A nanobody against ribosomal protein uL5

The starting design was a nanobody modelled with all three binding loops against large ribosomal subunit protein uL5 from Orientia.

Starting nanobody: EVQLLESGGGEVQPGGSLRLSCAASGFTFSNYFMSWYRQAPGKQREWVSVIGRGGSTEYAESVKGRFTISRDNAKNTLYLQMSSLRAEDTAVYYCAKAKGPFTTIYAENVDYWGQGTLVTVKP

Target, possibly a single domain of the protein: MALSFEELSFKEIKEKERQELQKKFGYSNNHQTPRIKKIVVTMCVGDAVVDSKIIYYVKKCMAMITGQEPGLIKAKKSIAAFKLRKGMPIACKVTLRKKRAEDFIRRLVFEVFPRIKDFKGFSIKSFDREGNFSFGIKDIRVFIEIEDEQKKKDVIDKEIGIGIHIHTSTKSLLKAKALLKMRDIPFYD

Here is the predicted structure of the unmutated complex.
């Protein structure tokens, strides 16, 4: 493929920086290019009162969303103000790695993000100091399979959210953002 | 002014191949998801394929394995390589530009449409 002259814009300058970083890492001895280490997906039951039907439904939803059986997270302490008892399941969690993590990102980009109402994309505020990227989706019905499942279950008519935490191999926000842009995560800048 | 001009349509026998092109102007082509849609006579316009600004691609199940979407950002051109064509692929094919940083799998995220190019697969 022959390179052509192009007028560089601000966004093209960022893309050129991404290409240069990848070239640098690809030619550097033993330097590792930035990569996605894992994706941690969490769903909280969140309420001070937990119905056993809700936690099992949430577990089922997580399995449908991620394609992987989730683990339960249990309360470590009893907190009377929130009606929580030690050992009560309060959330479920899945850790996705390798192909499953990549497949999940593709689902987010192509199927989920376009369905989120009033969403304009992400900003750099979603990154932490470690270069990890975290966000929440307020309503899991943006996953098509969940929308159909909720129509079948009249007893669970609640907005259920999901937390998504993408862990990267770099602490550099420049490299981490470049990595996620290569996966077409929608940044509005 | 945004313009999307499709070309490369025509008649082809079943099992044949065609390559569609979409010349884009009036915007920074490299910044947007671009898609192909198609509309068969008497049917609704349907999504065919999408390519992201980072190069990620996805395909409608009906064309997966037979169609290949690509883009040349230096030439501001979107391509659709179609192979193993079938009678049900007969349609007007449209180039589509995203509103923002999102995929164009859903038509409500499409900002601009091309005029379309007709592909006819003879029975």
């Amino acid at each position: 493929m022959a390179l052509s002259f192009e007028e560089l814009s601000f966004k093209e300058i960022k893309e050129k920086e991404r290409q240069e970083l990848q070239k640098k890492f690809g030619y550097s001895n033993n330097h590792q290019t930035p990569r996605i280490k894992k994706i941690v997906v969490t769903m909280c039951v969140g309420d001070a009162v937990v119905d056993s039907k809700i936690i099992y439904y949430v577990k089922k939803c997580m399995a449908m969303i991620t394609g992987q059986e989730p683990g339960l997270i249990k309360a470590k302490k009893s907190i009377a103000a929130f009606k929580l008892r030690k050992g009560m399941p309060i959330a479920c969690k899945v850790t996705l790695r390798k192909k499953r993590a990549e497949d999940f990102i593709r689902r987010l980009v192509f199927e989920v993000f376009p369905r989120i109402k009033d969403f304009k994309g992400f900003s750099i505020k979603s990154f932490d100091r470690e270069g990890n990227f975290s966000f929440g989706i307020k309503d899991i019905r943006v996953f098509i399979e969940i929308e159909d499942e909720q129509k079948k279950k009249d007893v669970i008519d609640k907005e259920i959210g999901i937390g998504i935490h993408i862990h990267t191999s770099t602490k550099s926000l420049l490299k981490a953002k470049a990595l996620l842009k290569m996966r077409d995560i929608p940044f509005y800048d | 002014e945004v313009q999307l001009l499709e070309s490369g349509g025509g008649e082809v026998q079943p099992g044949g191949s065609l390559r569609l092109s979409c010349a884009a102007s009036g915007f920074t082509f490299s910044n947007y998801f671009m898609s192909w849609y198609r509309q068969a006579p008497g049917k609704q316009r349907e999504w065919v394929s999408v390519i992201g600004r980072g190069g990620s691609t996805e395909y409608a199940e009906s064309v997966k394995g037979r169609f290949t979407i690509s883009r040349d950002n230096a030439k501001n051109t979107l391509y659709l390589q179609m192979s193993s064509l079938r009678a049900e692929d007969t349609a007007v094919y449209y180039c589509a530009k995203a509103k923002g940083p999102f995929t164009t799998i859903y038509a409500e995220n499409v900002d601009y449409w091309g005029q379309g190019t007709l592909v006819t697969v003879k029975p």

Numbering runs sequentially along each chain, without an antibody scheme. Every structure and outcome here came from computer prediction, and none from an experiment.

The target's helical Phe110 sat among binder side chains, including Phe33 of CDR1, Val50 of CDR2, and Thr103 and Ile105 of CDR3. Nearby, CDR2 hydrogen-bonded to Asp184 in a target loop, while CDR3 reached across to the target's Pro114, Arg115 and Phe119.

1. Owing to aspartate in place of the binder's Gly54 and tyrosine in place of its Phe102, the predicted complex weakened greatly. Gly54 had made a backbone hydrogen bond to target Asp184, and Phe102 had rested against target Phe113, Phe119, Lys120 and Pro186. The mutant could not be placed reliably, so repulsion between the aspartates was only a possible cause. Neither swap was kept.

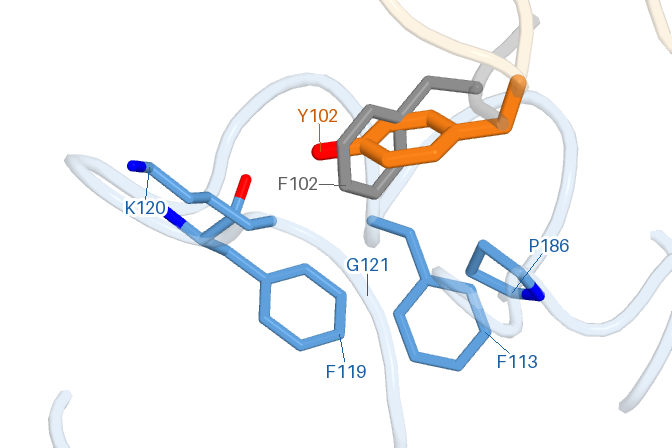
Tyrosine in place of Phe102, overlaid on the earlier pose near target Phe113, Phe119 and Pro186, with the old side chain gray, the new orange and the target blue. The close-ups each come from a single predicted structure, whose polar contacts are dashed; the text counts only contacts that most of the models share.

2. Next under evaluation were tyrosine in place of Phe33 and leucine in place of Tyr106, and the mutant was predicted to bind more loosely than the starting design. Phe33 had touched target Val109, Phe110 and Asp184, while Tyr106 had lain against target Pro114 and Arg115. Burying a hydroxyl or losing a ring might have hurt, but the new pose was uncertain. Both swaps were dropped.

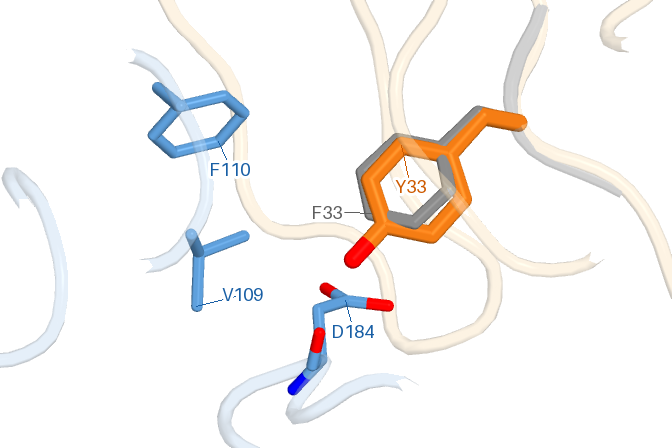
Tyrosine in place of Phe33, overlaid on the earlier pose beside target Val109, Phe110 and Asp184.

3. When arginine was introduced in place of both Thr28 and Ser56, predicted binding weakened. Thr28 had made no lasting contact, but Ser56 had nestled against target Phe110 and hydrogen-bonded to Asp184. Although its charge complements aspartate, arginine may have been too long there. No dependable pose emerged, and the starting design stayed.

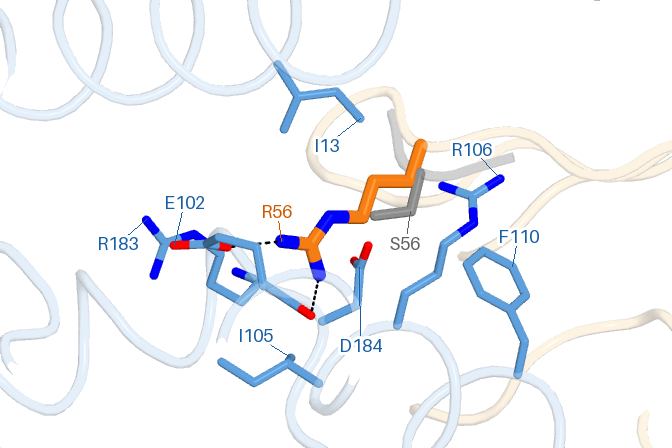
Arginine in place of Ser56, with target Arg106, Phe110, Arg183 and Asp184.

4. Once the binder acquired glutamine in place of Ser56 and methionine in place of Ile105, the complex was expected to be far less stable. Both original residues had leaned on target Phe110. Longer, more flexible side chains might have disturbed that fit or the bonds to Asp184, though the mutant's position remained unresolved. It was discarded.

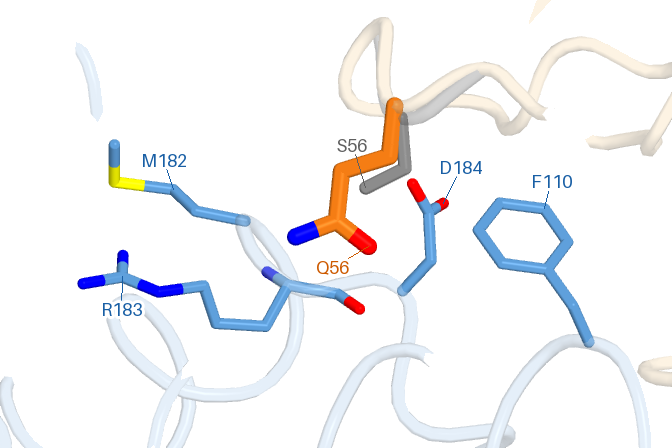
Glutamine in place of Ser56, overlaid on the earlier pose near target Phe110 and Asp184.

5. The mutant with tyrosine in place of Thr103 and tryptophan in place of Asn109 was compared with the starting design, and its predicted binding was far worse. Thr103 had met target Phe110 and Pro114, while Asn109 had only grazed Pro114. The large rings may have crowded CDR3, but there was no trustworthy pose to check. Neither was retained.

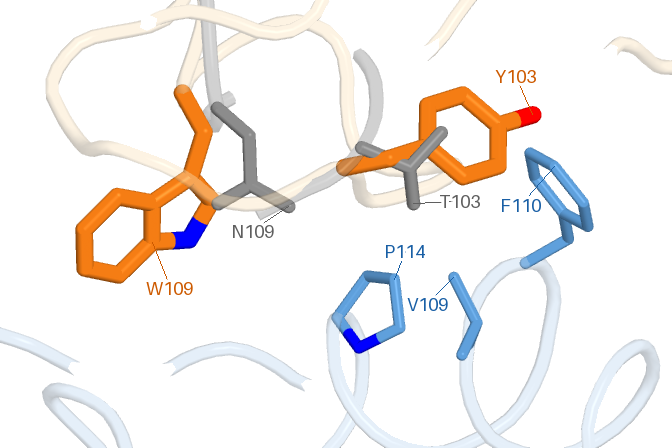
Tyrosine in place of Thr103 and tryptophan in place of Asn109, overlaid on the earlier pose near target Val109, Phe110 and Pro114.

6. Relative to the starting design, tyrosine in place of Glu58 and glycine in place of Tyr106 strengthened the modelled association. Glu58 had formed a salt bridge with target Arg106 and touched Phe110. Tyr58 spread across target Arg106, Arg107, Phe110 and Glu111, hydrogen-bonding to the last, while Gly106 found no steady partner. The pose shifted: the binder's Gly55 gained a backbone hydrogen bond to Asp184, and CDR3 lost contacts with target Phe110, Phe113 and Pro114. Broader packing at 58 plausibly outweighed the losses, though the swaps came together. This became the best design so far.

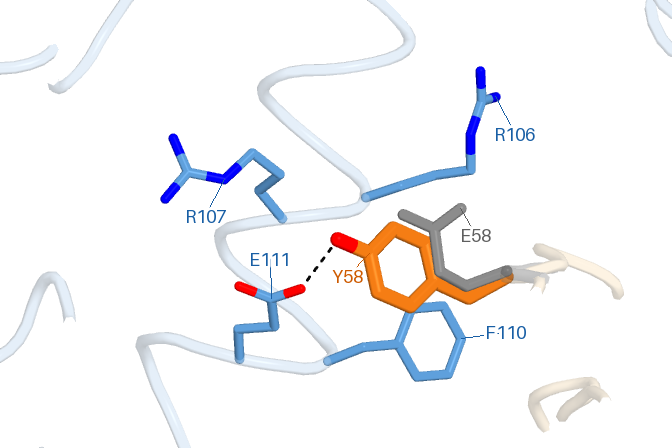
Tyrosine in place of Glu58 beside target Arg106, Arg107, Phe110 and Glu111, with the old binder overlaid on the new pose.

7. Owing to aspartate in place of Tyr58, the computed complex weakened sharply. No reliable pose remained. This lone swap suggested that the ring's packing along the target helix and its bond to Glu111 mattered more than a negative charge near the target's arginines. Tyr58 stayed.

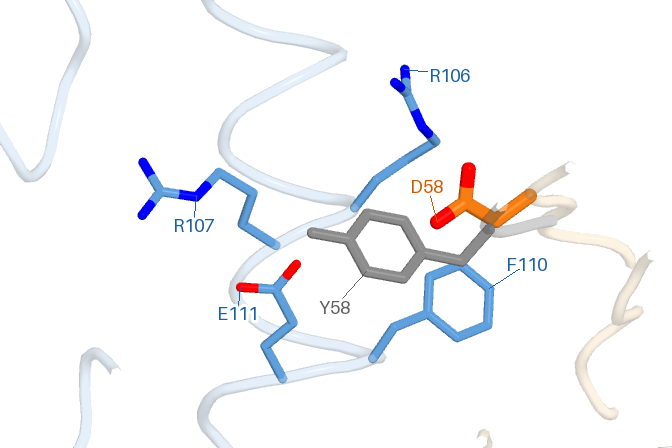
Aspartate in place of Tyr58, with target Arg106, Arg107, Phe110 and Glu111.

8. It was alanine in place of Phe33 and isoleucine in place of Gly54 that came next, giving a far looser predicted binder than the best design so far. Alanine removed the ring that had covered target Val109 and Phe110, and branched isoleucine may have strained the backbone bonded to Asp184. Without a credible pose, the cause stayed open. Both were set aside.

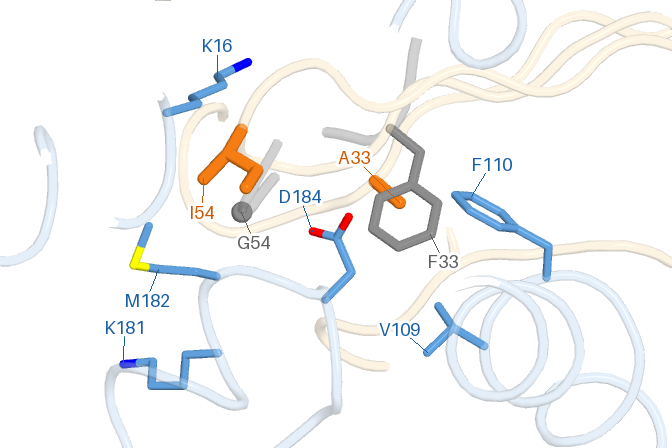
Alanine in place of Phe33 and isoleucine in place of Gly54, with target Val109, Phe110, Lys181 and Asp184.

9. When aspartate was introduced in place of Val50, predicted binding fell steeply. Valine had offered a nonpolar surface to target Phe110. The mutant had no well-defined placement, but the likely cost was stripping water from a charge beside that ring. Val50 was retained.

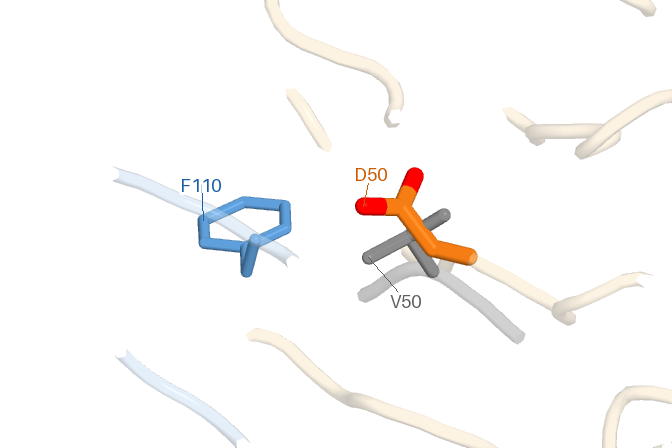
Aspartate in place of Val50, with target Phe110.

10. With threonine in place of Ser56 and tryptophan in place of Tyr58, the complex was expected to be less stable. Tryptophan kept the same target partners, including the bond to Glu111, and threonine still bonded to Asp184. However, position 56 lost touch with target Arg183, and the binder's Gly55 lost its bond to Asp184. Extra bulk from either swap may have nudged CDR2, and neither went forward.

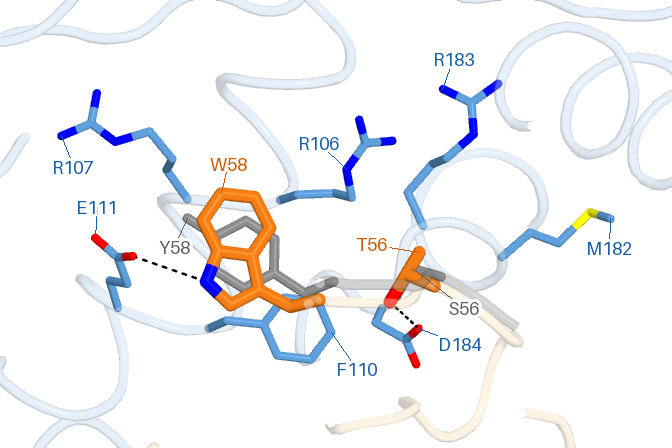
Threonine in place of Ser56 and tryptophan in place of Tyr58, with target Phe110, Glu111, Arg183 and Asp184.

11. The mutant with histidine in place of Gly52 was weighed against the best design so far, and its computed binding was much worse. Glycine had only brushed target Phe110 and Asp184, and the mutant's pose was unclear, so contacts explained little. Perhaps the loop needed the space or backbone freedom that glycine allows. Gly52 stayed.

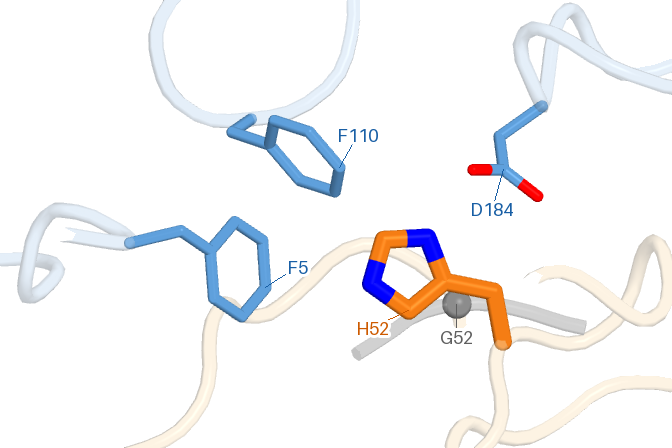
Histidine in place of Gly52, with target Phe5, Phe110 and Asp184.

12. Relative to the best design so far, serine in place of Arg53 and histidine in place of Gly54 strengthened the predicted association. Both positions kept their backbone hydrogen bonds to target Asp184. His54 also settled against target Lys181, Met182 and Asp184 and added a hydrogen bond to that aspartate. A ring that can both pack and donate a hydrogen bond seemed well suited here, although serine may have contributed too. Both swaps were carried forward.

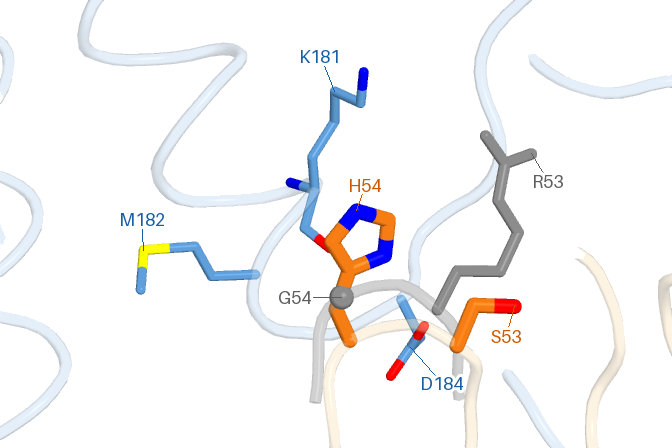
Serine in place of Arg53 and histidine in place of Gly54, with target Lys181, Met182 and Asp184.

13. Owing to tryptophan in place of Val50 and tyrosine in place of Ser56, the modelled complex became far weaker. Both smaller residues had adjoined target Phe110, and Ser56 had bonded to Asp184 and the backbone of Arg183. Overcrowding seemed likely, though no convincing pose showed it. The mutant was dropped.

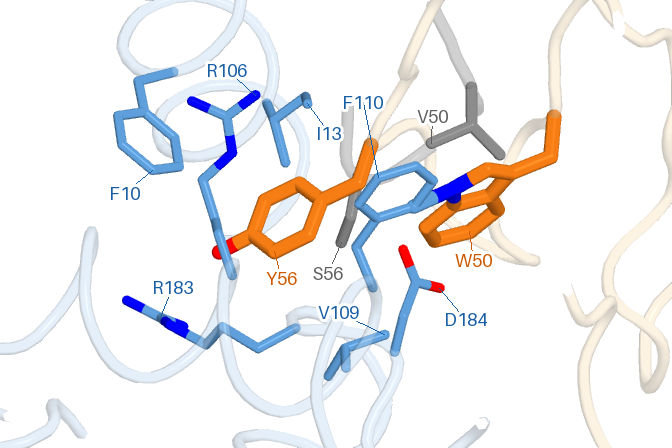
Tryptophan in place of Val50 and tyrosine in place of Ser56, with target Phe110, Arg183 and Asp184.

14. Under evaluation next were leucine in place of Phe33 and aspartate in place of Ser53, and the mutant was predicted to bind much more loosely. Leucine may have covered target Val109 and Phe110 less well, while aspartate may have repelled Asp184, the partner of Ser53. The pose was too uncertain to tell, and neither swap was kept.

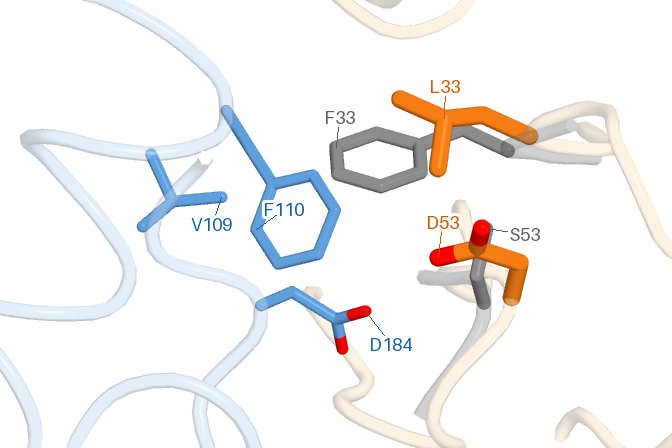
Leucine in place of Phe33 and aspartate in place of Ser53, with target Val109, Phe110 and Asp184.

15. When tyrosine was put back in place of Gly106, predicted binding improved. Where glycine had lacked a partner, tyrosine lay against target Glu111, Pro114 and Arg115 and hydrogen-bonded to the Glu111 backbone. The pose shifted, bringing the binder's Phe102 onto target Phe119 and its Thr103 onto Phe110. The swap was kept, and it suggested that the sixth mutant had gained through Tyr58, despite Gly106.

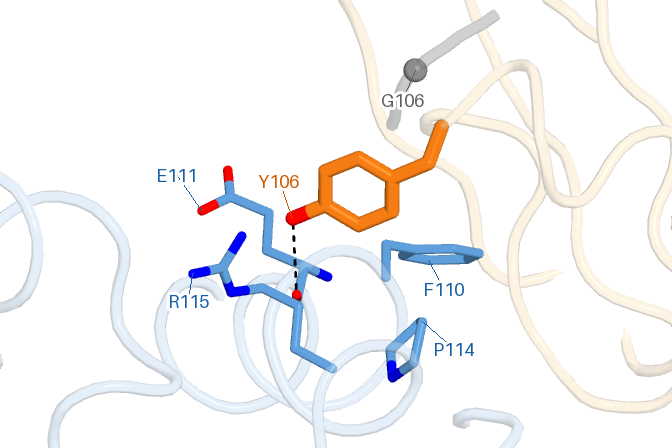
Tyrosine in place of Gly106, with target Phe110, Glu111, Pro114 and Arg115.

That mutant was the best design overall: EVQLLESGGGEVQPGGSLRLSCAASGFTFSNYFMSWYRQAPGKQREWVSVIGSHGSTYYAESVKGRFTISRDNAKNTLYLQMSSLRAEDTAVYYCAKAKGPFTTIYAENVDYWGQGTLVTVKP

It carried serine in place of Arg53, histidine in place of Gly54 and tyrosine in place of Glu58. Its predicted binding was far better than the starting design's, with moderate confidence in the modelled interface.

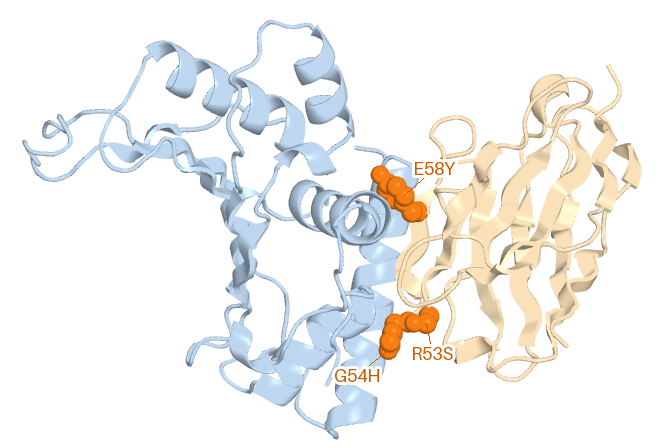
The whole final complex, with the target pale blue, the binder pale orange and the side chains that differ from the start as orange spheres.

What did this target want from a binder? Around its Phe110, the predictions favored an aromatic Phe33 and a compact, nonpolar Val50, with Thr103 and Ile105 alongside. Along its helical surface from Arg106 to Arg115, they favored binder tyrosines at 58 and 106, each combining broad packing with a hydrogen bond. Around its Asp184, they favored hydrogen bonds from binder residues 53 to 56, with serines at 53 and 56, histidine at 54 and glycine just before them at 52.

The predictions disfavored aspartate at binder positions 50 and 58, and histidine at 52. On the less direct evidence of paired swaps, they also argued against acids at 53 or 54, replacing Phe33, and anything larger than serine at 56.